# Nanobody recognition of a Rhodoferax DUF1653 protein

The target was a DUF1653 domain-containing protein from Rhodoferax, or possibly one domain of it.

Target sequence: MPPIPLNPDQCKPGVQLRHYKGGLYTVVGTCLIEATLELGVLYKPLQGDKQDTVWMRPLADMQEMVSTENGTVPRFVVIAEAE

Starting nanobody, numbered sequentially along the chain: QVQLVESGGGPVEAGGSLRLSCAASGRTDSIKVMAWFRQAPGKEREFLSVLYPDFDLKSIADSVKGRFTMSRDPAKITVYLQMNGLKPEDTAVYYCAALNRINGRSLALGSAYDDWGQGTQVTVSS

The predicted pose of the binder on its target:
Amino acid sequence: MPPIPLNPDQCKPGVQLRHYKGGLYTVVGTCLIEATLELGVLYKPLQGDKQDTVWMRPLADMQEMVSTENGTVPRFVVIAEAE
Amino acid sequence: QVQLVESGGGPVEAGGSLRLSCAASGRTDSIKVMAWFRQAPGKEREFLSVLYPDFDLKSIADSVKGRFTMSRDPAKITVYLQMNGLKPEDTAVYYCAALNRINGRSLALGSAYDDWGQGTQVTVSS
């Protein structure tokens, strides 16, 4: 089953994501990017250091297809929905 | 395809109020963003407001902040632009726009949107 890019409806707190390089993250919220009015997705590492940095990317960037040695895949995919 | 129809425009005296409506039909469940723009005679199209229905997230342009408010009917894809304290410089054709797929473009630019209404004329007399 091919991986499907992150959908706007899936940008909810608690949704878990996998970055194409293997990193695991959880969505903490959304925002509007002031300069472009694009939807921004706020996320942080699911595992690892307890000092968590909250990152932001535009949703369109997270949906972007990236070339890898194993084919073209979305930058992020959903691996678990929010409880 | 989504069809958009604006209504509620017309003549109004300065200081008055109007509420514009934009009714969407067609594949409305695919709409991700809705926006209002306006274009005055001889001017470029101006962004007014944007709404992400799935998140109830919205923004309004600084030029009309405090006077204009965007809202939606939660039961259907209909958006509104409440315009208070109208001034002669608000005279323009007002357009509703919709975007079905997030595309990485600035949503303050009309080129980001897939579907447009025909527009409704607002004329503010002094």

All structures and binding outcomes described here were computed, and none was measured.

## 1. I102->F

In the starting nanobody, I102 of CDR3 lay at the edge of the interface, grazing target residues P8, L59, A60 and Q63. The first candidate replaced it with phenylalanine.

It came out behind the starting design in the prediction and was dropped. The candidate could not be placed reliably on the target, so its contacts were unknown. A rigid aromatic ring may have been too bulky for the site.

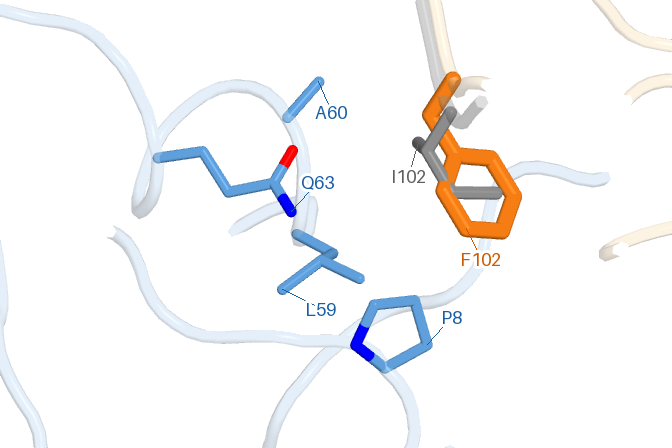
I102->F laid onto the earlier design's pose near target P8, L59, A60 and Q63, with the old side chain gray, the new one orange and target residues blue. In every panel, a dashed line is a polar contact in that particular model; the text goes by what most predictions agree on, which may be fewer bonds.

## 2. I102->L

The same isoleucine, lightly touching target P8, L59, A60 and Q63, was changed to its isomer leucine.

The prediction put this candidate about level with the starting design, which remained the current lead. Its binding geometry was uncertain. Set beside phenylalanine, the result suggested that size mattered more here than the position of the branch.

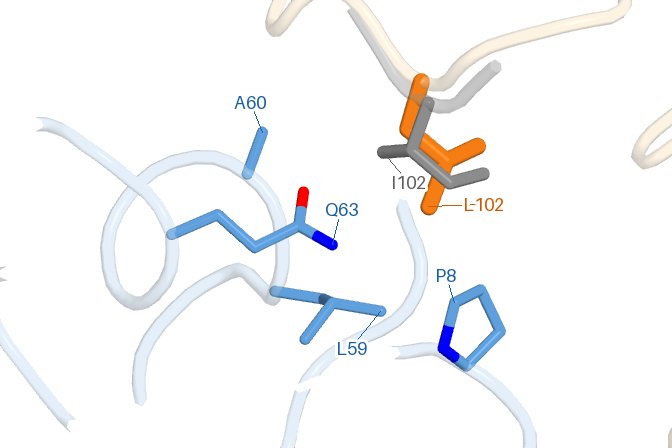
I102->L beside target P8, L59, A60 and Q63.

## 3. L99->A

Binder L99, in CDR3, had no persistent contact with the target. Alanine cut its side chain back to a methyl group.

The candidate fell behind the current lead in the prediction, and leucine stayed. No dependable arrangement of the complex emerged, and the contacts did not explain the loss. L99 may have helped indirectly, by supporting the shape of CDR3.

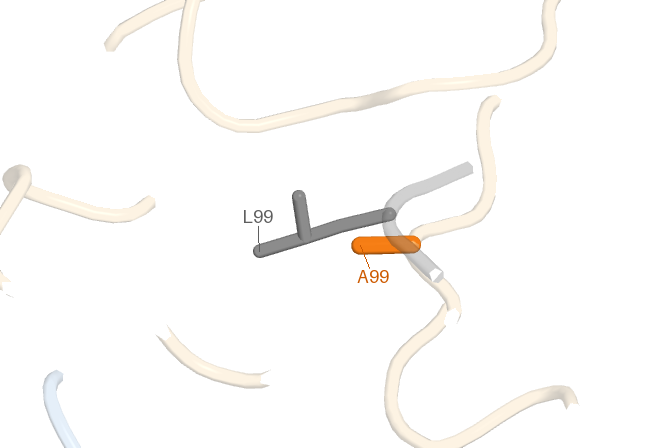
L99->A, with no target residue near enough to be drawn.

## 4. L57->E, I102->V and L107->G

In CDR2, L57, which brushed target T30 and L39, became glutamate. In CDR3, I102, near target P8, L59, A60 and Q63, became valine, and L107 became glycine. L107 had rested against target L37 and shared a backbone hydrogen bond with target T36.

Together the changes came out behind in the prediction and were discarded. The complex was not modelled with confidence. Glycine could have cost both packing and backbone rigidity, and glutamate put a charge near a largely nonpolar surface, but no single change could be blamed.

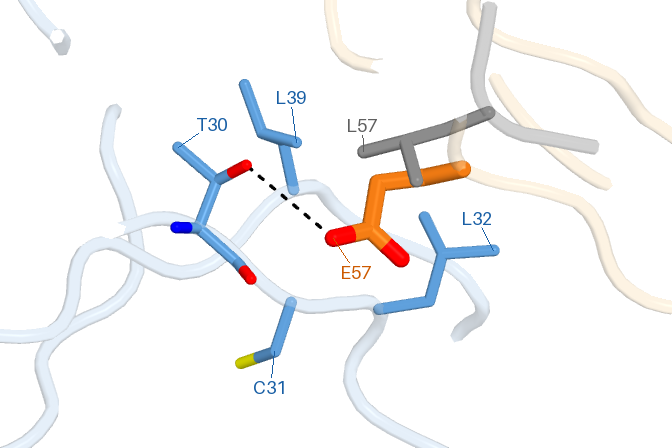
L57->E with target T30, C31, L32 and L39.

## 5. S106->T

S106 of CDR3 lay against target T36. Threonine kept its hydroxyl and added a methyl group.

This candidate finished roughly even with the current lead in the prediction and was not adopted. T106 still met target T36, while binder L57 gained contact with target C31 and binder I102 with target L59. The site apparently had room for the methyl group, but the added contacts brought no evident benefit.

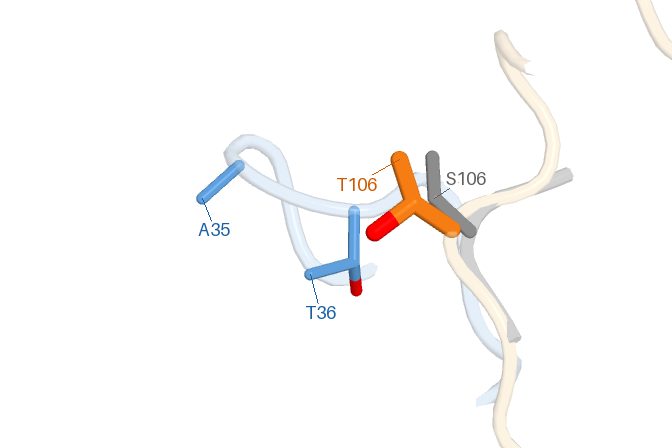
S106->T next to target A35 and T36.

## 6. G104->K

G104 of CDR3 made only glancing contact with target E38 and A60. Lysine introduced a long, positively charged side chain.

The predicted standing was essentially unchanged, so glycine remained. K104 lay against target A60 and E64 and formed salt bridges with target D61 and E64. Binder K32, L57 and I102 also picked up target P8, C31 and L59, respectively. Surface salt bridges often repay little more than the cost of shedding water and immobilizing a side chain, which may have been the case here.

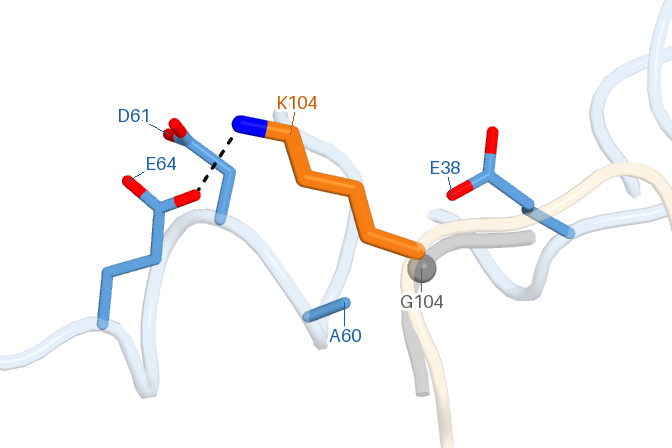
G104->K among target E38, A60, D61 and E64.

## 7. D54->S, S106->V and L107->G

D54 of CDR2, close to the similarly charged target D9, became serine. In CDR3, valine replaced S106, which touched target T36, and glycine replaced L107, which touched target L37 and hydrogen-bonded to the T36 backbone.

In the prediction the combination trailed the current lead, and it was set aside. No trustworthy placement was found. Both candidates containing L107->G had now lost ground, hinting that this side chain mattered, although neither tested it alone.

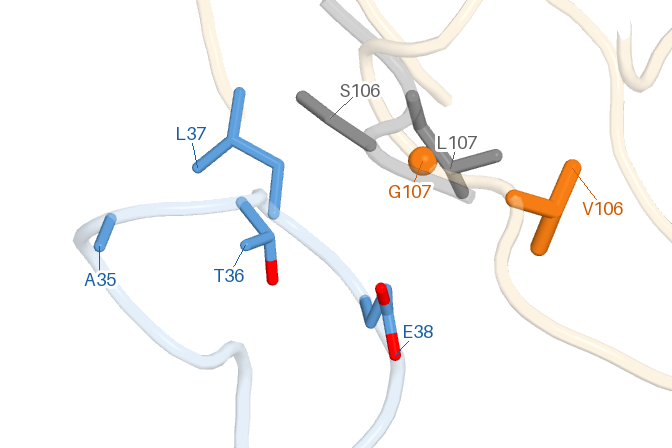
L107->G and S106->V with target A35, T36, L37 and E38.

## 8. L57->V

Binder L57, in slight contact with target T30 and L39, was shortened to valine.

Valine came out behind in the prediction, and L57 was retained. The candidate's position on the target was unresolved. The shorter side chain may have failed to reach the target, or its branch next to the backbone may have disturbed CDR2.

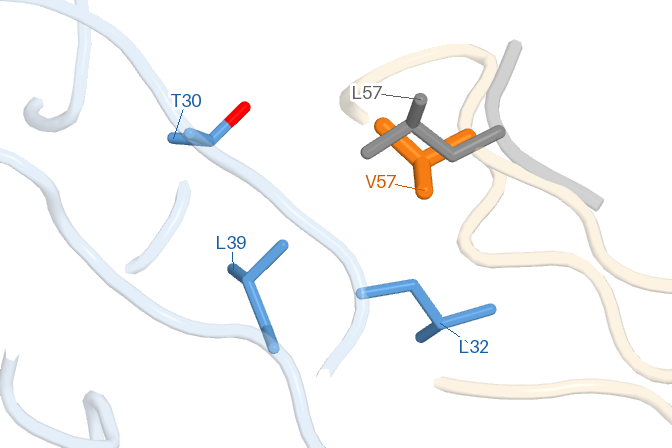
L57->V near target T30, L32 and L39.

## 9. L107->M

Binder L107 leaned on target L37, with its backbone hydrogen-bonded to that of target T36. Methionine offered a similar volume in a longer, unbranched chain.

The candidate came out ahead in the prediction and became the current lead. M107 preserved both interactions, and binder Y52 gained contact with target E38. Binder K32 exchanged its salt bridge to target D9 for contact with target P8, while binder D54 no longer sat close to D9. Flexible methionine perhaps let the interface settle more comfortably around target L37.

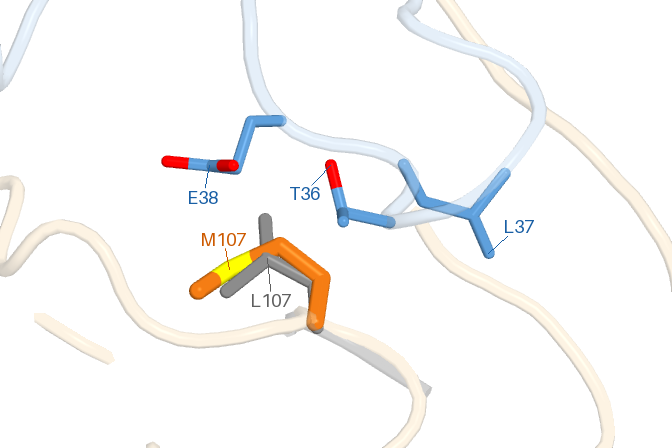
L107->M beside target T36, L37 and E38.

## 10. Y52->M, F55->M and I102->L

Two aromatic residues of CDR2 became methionine. Y52 had contacted target L32, E38 and L39 and hydrogen-bonded to the backbone of L37 and L39, while F55 had covered target P8, C11, T30 and L39. Binder I102, now against target A60, became leucine.

The prediction left this candidate far behind, and none of its changes was kept. It had no well-defined binding mode. Loss of the tyrosine's ring and hydroxyl was a plausible cause, though the three effects could not be separated.

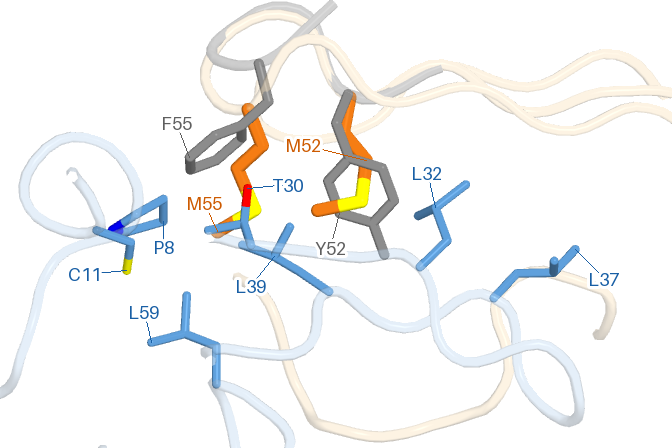
Y52->M and F55->M laid onto the earlier design's pose, with target P8, C11, T30, L32, L37, L39 and L59.

## 11. F55->P

Binder F55, whose ring met target P8, C11, T30 and L39, was changed to proline.

Proline moved ahead in the prediction and joined M107 in the current lead. P55 kept the contacts with target P8, T30 and L39 but not C11. Neighbouring binder D54 gained a salt bridge to target K12 and came against target D9, despite their like charges. Proline restricts the backbone, and it may have held CDR2 in a shape worth more than the larger aromatic surface.

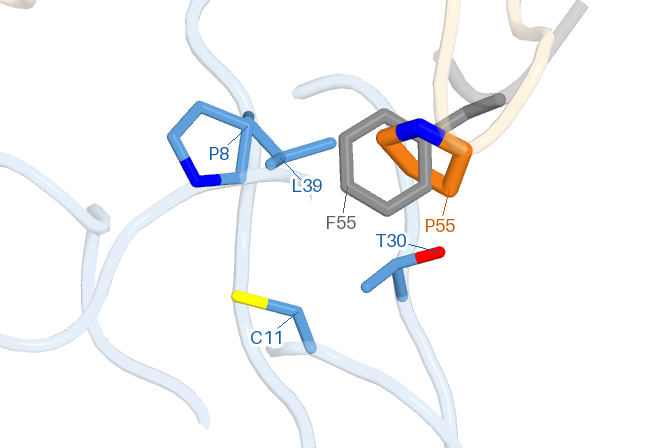
F55->P with target P8, C11, T30 and L39.

## 12. Y52->V

In the current lead, Y52 lay against target L32 and L39 and hydrogen-bonded to the backbone of target L37 and L39. It was replaced by the small, nonpolar valine.

The change came out behind in the prediction and was rejected. V52 only grazed target L32, and the nanobody shifted. Binder I102 reached target L39, and M107 gained target L32 and a backbone hydrogen bond to target L37. Meanwhile binder K32, V50 and D54 drew away from target P8, L37 and D9, respectively. The new contacts apparently did not make up for the tyrosine's.

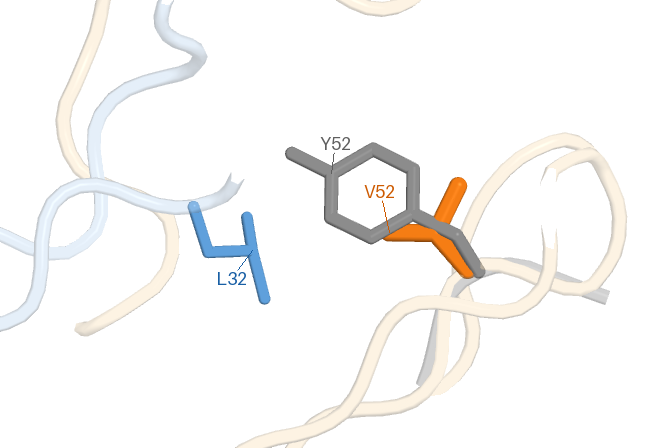
Y52->V near target L32, with the old binder laid onto the new pose.

## 13. Y52->H

Histidine, a smaller and more polar aromatic residue, next replaced binder Y52, with its packing against target L32 and L39 and its hydrogen bonds to the target backbone.

This candidate landed far behind in the prediction, so tyrosine stayed. No reliable complex was obtained. Histidine probably could not span the distance to the backbone or match the nonpolar packing, although the contacts did not explain why it cost more than valine.

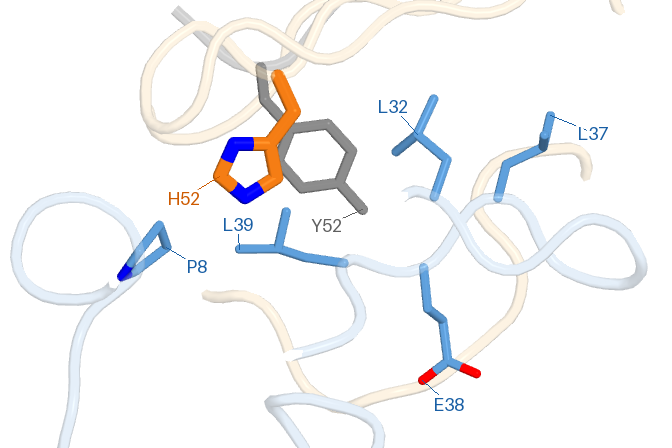
Y52->H laid onto the earlier design's pose, with target P8, L32, L37, E38 and L39.

## 14. D54->S

Binder D54 touched the negatively charged target D9 while forming a salt bridge with target K12. Serine removed its charge.

The result was a near tie in the prediction, and the current lead stood. S54 still touched target D9, but the salt bridge was gone and binder P55 lost target P8. Relief from repulsion may have roughly cancelled the lost attraction.

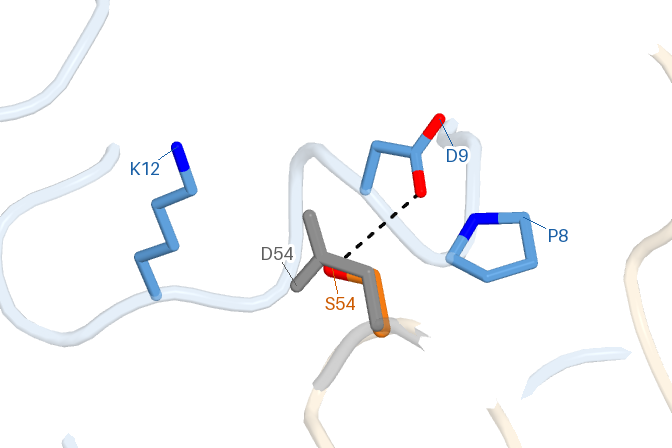
D54->S beside target P8, D9 and K12.

## 15. M107->L

Binder M107 contacted target L37 and shared a backbone hydrogen bond with target T36. This candidate restored the original leucine, now in the presence of P55.

It came out far behind in the prediction, and methionine was kept. L107 still met target L37, but the hydrogen bond was lost. Leucine had supported that bond in the starting design, so it was not inherently incompatible with it. With P55 in place, the fit may have depended more on methionine's flexibility.

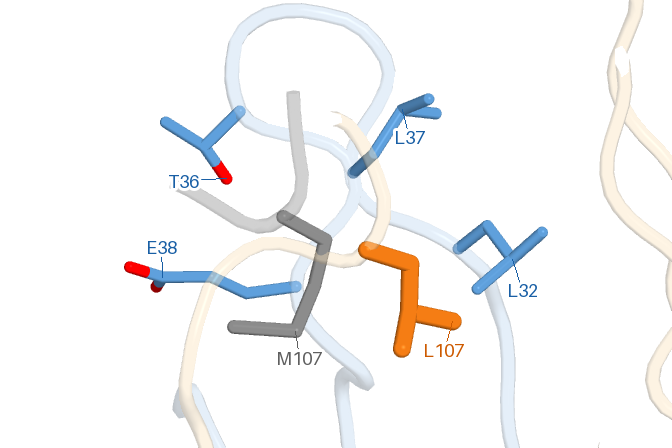
M107->L with target L32, T36, L37 and E38.

## 16. G104->Y

Binder G104, just within reach of target E38 and A60, was changed to tyrosine.

The prediction placed the candidate far behind the current lead, which kept its glycine. Y104 spread over target P58, A60, D61 and E64. Binder I102 gained target L59, and binder P55 lost target P8. These contacts did not readily explain so large a loss. Since lysine had been tolerated in an earlier lead, the difficulty may have been a rigid ring covering acidic residues without balancing their charge.

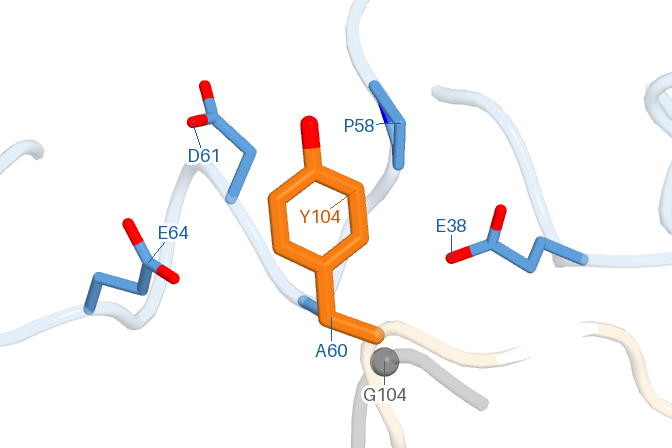
G104->Y among target E38, P58, A60, D61 and E64.

## 17. D54->S, D56->G and A108->R

In CDR2, serine replaced D54, the neighbour of target D9 and salt-bridge partner of target K12, and glycine replaced D56, which had no lasting target contact. In CDR3, arginine replaced A108, which skimmed target T36 and L37.

The candidate came out ahead in the prediction, and all three changes passed into the current lead. R108 lay along target L37 and hydrogen-bonded to the backbone of target E34 and A35. S54 touched target D9, while G56 still had no regular partner. Binder S59 gained target L37, and binder P55 lost target P8.

Arginine suits an exposed loop because its tip donates hydrogen bonds to carbonyls while its stem provides packing. It was a plausible source of the gain, given that D54->S alone had made little difference, but D56->G or the combination could also have been responsible.

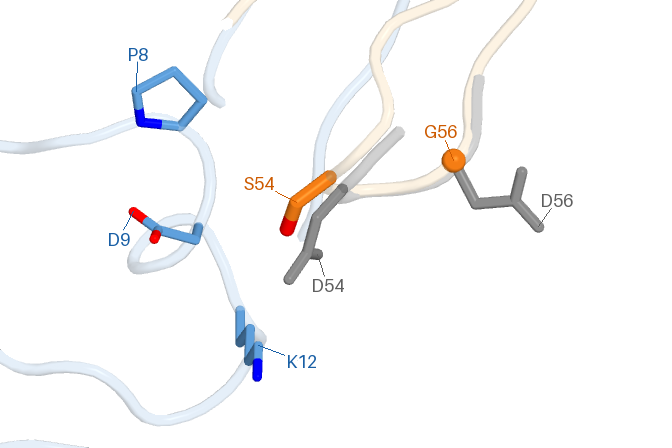
D54->S and D56->G with target P8, D9 and K12.

## 18. K32->L, Y52->H and S59->G

K32 of CDR1, against target P8, became leucine, and S59 of CDR2, against target L37, became glycine. Histidine replaced binder Y52, which contacted target L32, E38 and L39 and bonded to the backbone of L37 and L39.

This set fell far behind in the prediction and was not carried forward. Its contacts could not be assigned with confidence. The earlier result for Y52->H suggested that it could account for the loss, leaving the other two changes unjudged.

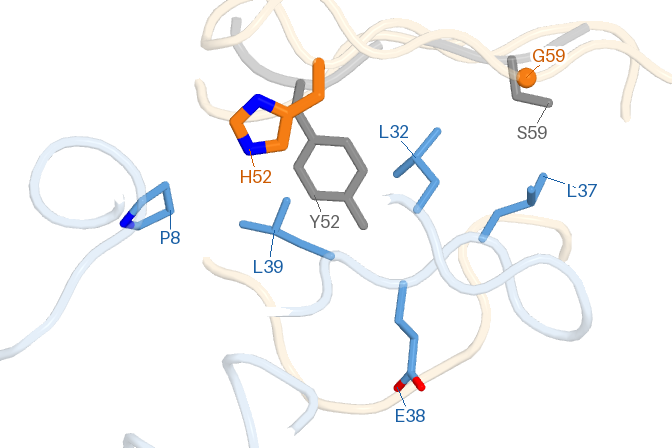
Y52->H and S59->G near target P8, L32, L37, E38 and L39.

## 19. Y52->H

Binder Y52, with the same packing against target L32, E38 and L39 and the same hydrogen bonds, was changed to histidine while K32 and S59 were left intact.

The single change also came out far behind in the prediction, again without a dependable placement, and the current lead was retained. The contacts added by R108 had evidently not made the tyrosine dispensable.

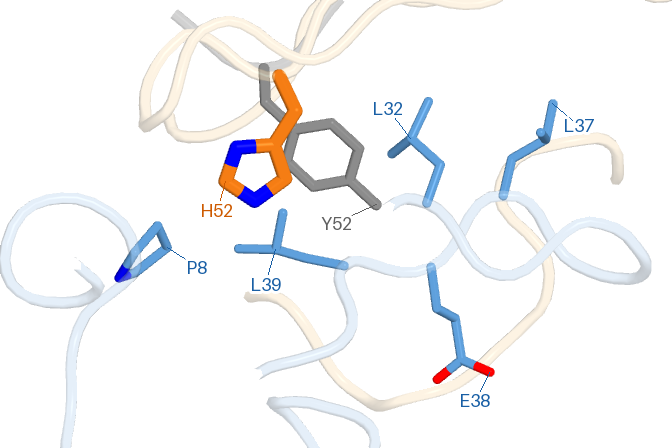
Y52->H laid onto the earlier design's pose beside target P8, L32, L37, E38 and L39.

## The final design and what the target favored

The best design was candidate 17, carrying D54->S, F55->P, D56->G, L107->M and A108->R. It came out far ahead of the starting nanobody in the prediction, with an interface modelled at moderate confidence.

Final sequence: QVQLVESGGGPVEAGGSLRLSCAASGRTDSIKVMAWFRQAPGKEREFLSVLYPSPGLKSIADSVKGRFTMSRDPAKITVYLQMNGLKPEDTAVYYCAALNRINGRSMRLGSAYDDWGQGTQVTVSS

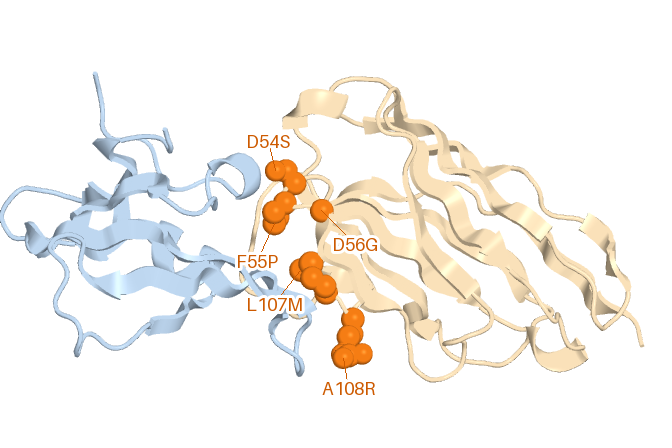
The whole final complex, with the target pale blue, the binder pale orange and side chains that differ from the start as orange spheres.

The predictions favored a binder that engaged the target from E34 to L39 through both its backbone and its nonpolar side chains. Binder Y52 did both, and neither valine nor histidine could stand in for it. Target L37 was surrounded by binder F47, V50, S59, M107 and R108. Flexible methionine was preferred to leucine at binder position 107, especially alongside P55. Serine or threonine suited position 106, next to target T36, and arginine at 108 reached the backbone of target E34 and A35, although it was never tested alone.

Around target T30, L32 and L39, the predictions preferred proline at binder position 55 and leucine over valine at 57. Position 54 needed no charge, and position 102 accepted a medium-sized aliphatic side chain.

The predictions argued against replacing binder Y52, shortening L57 or L99, and placing aromatic rings at 102 or 104, and less directly against glycine at 107. Extra contacts near target D61 and E64 brought no predicted gain. The favored designs kept their hydrogen bonds to the target backbone and fitted nonpolar surfaces closely around target L37 and L39.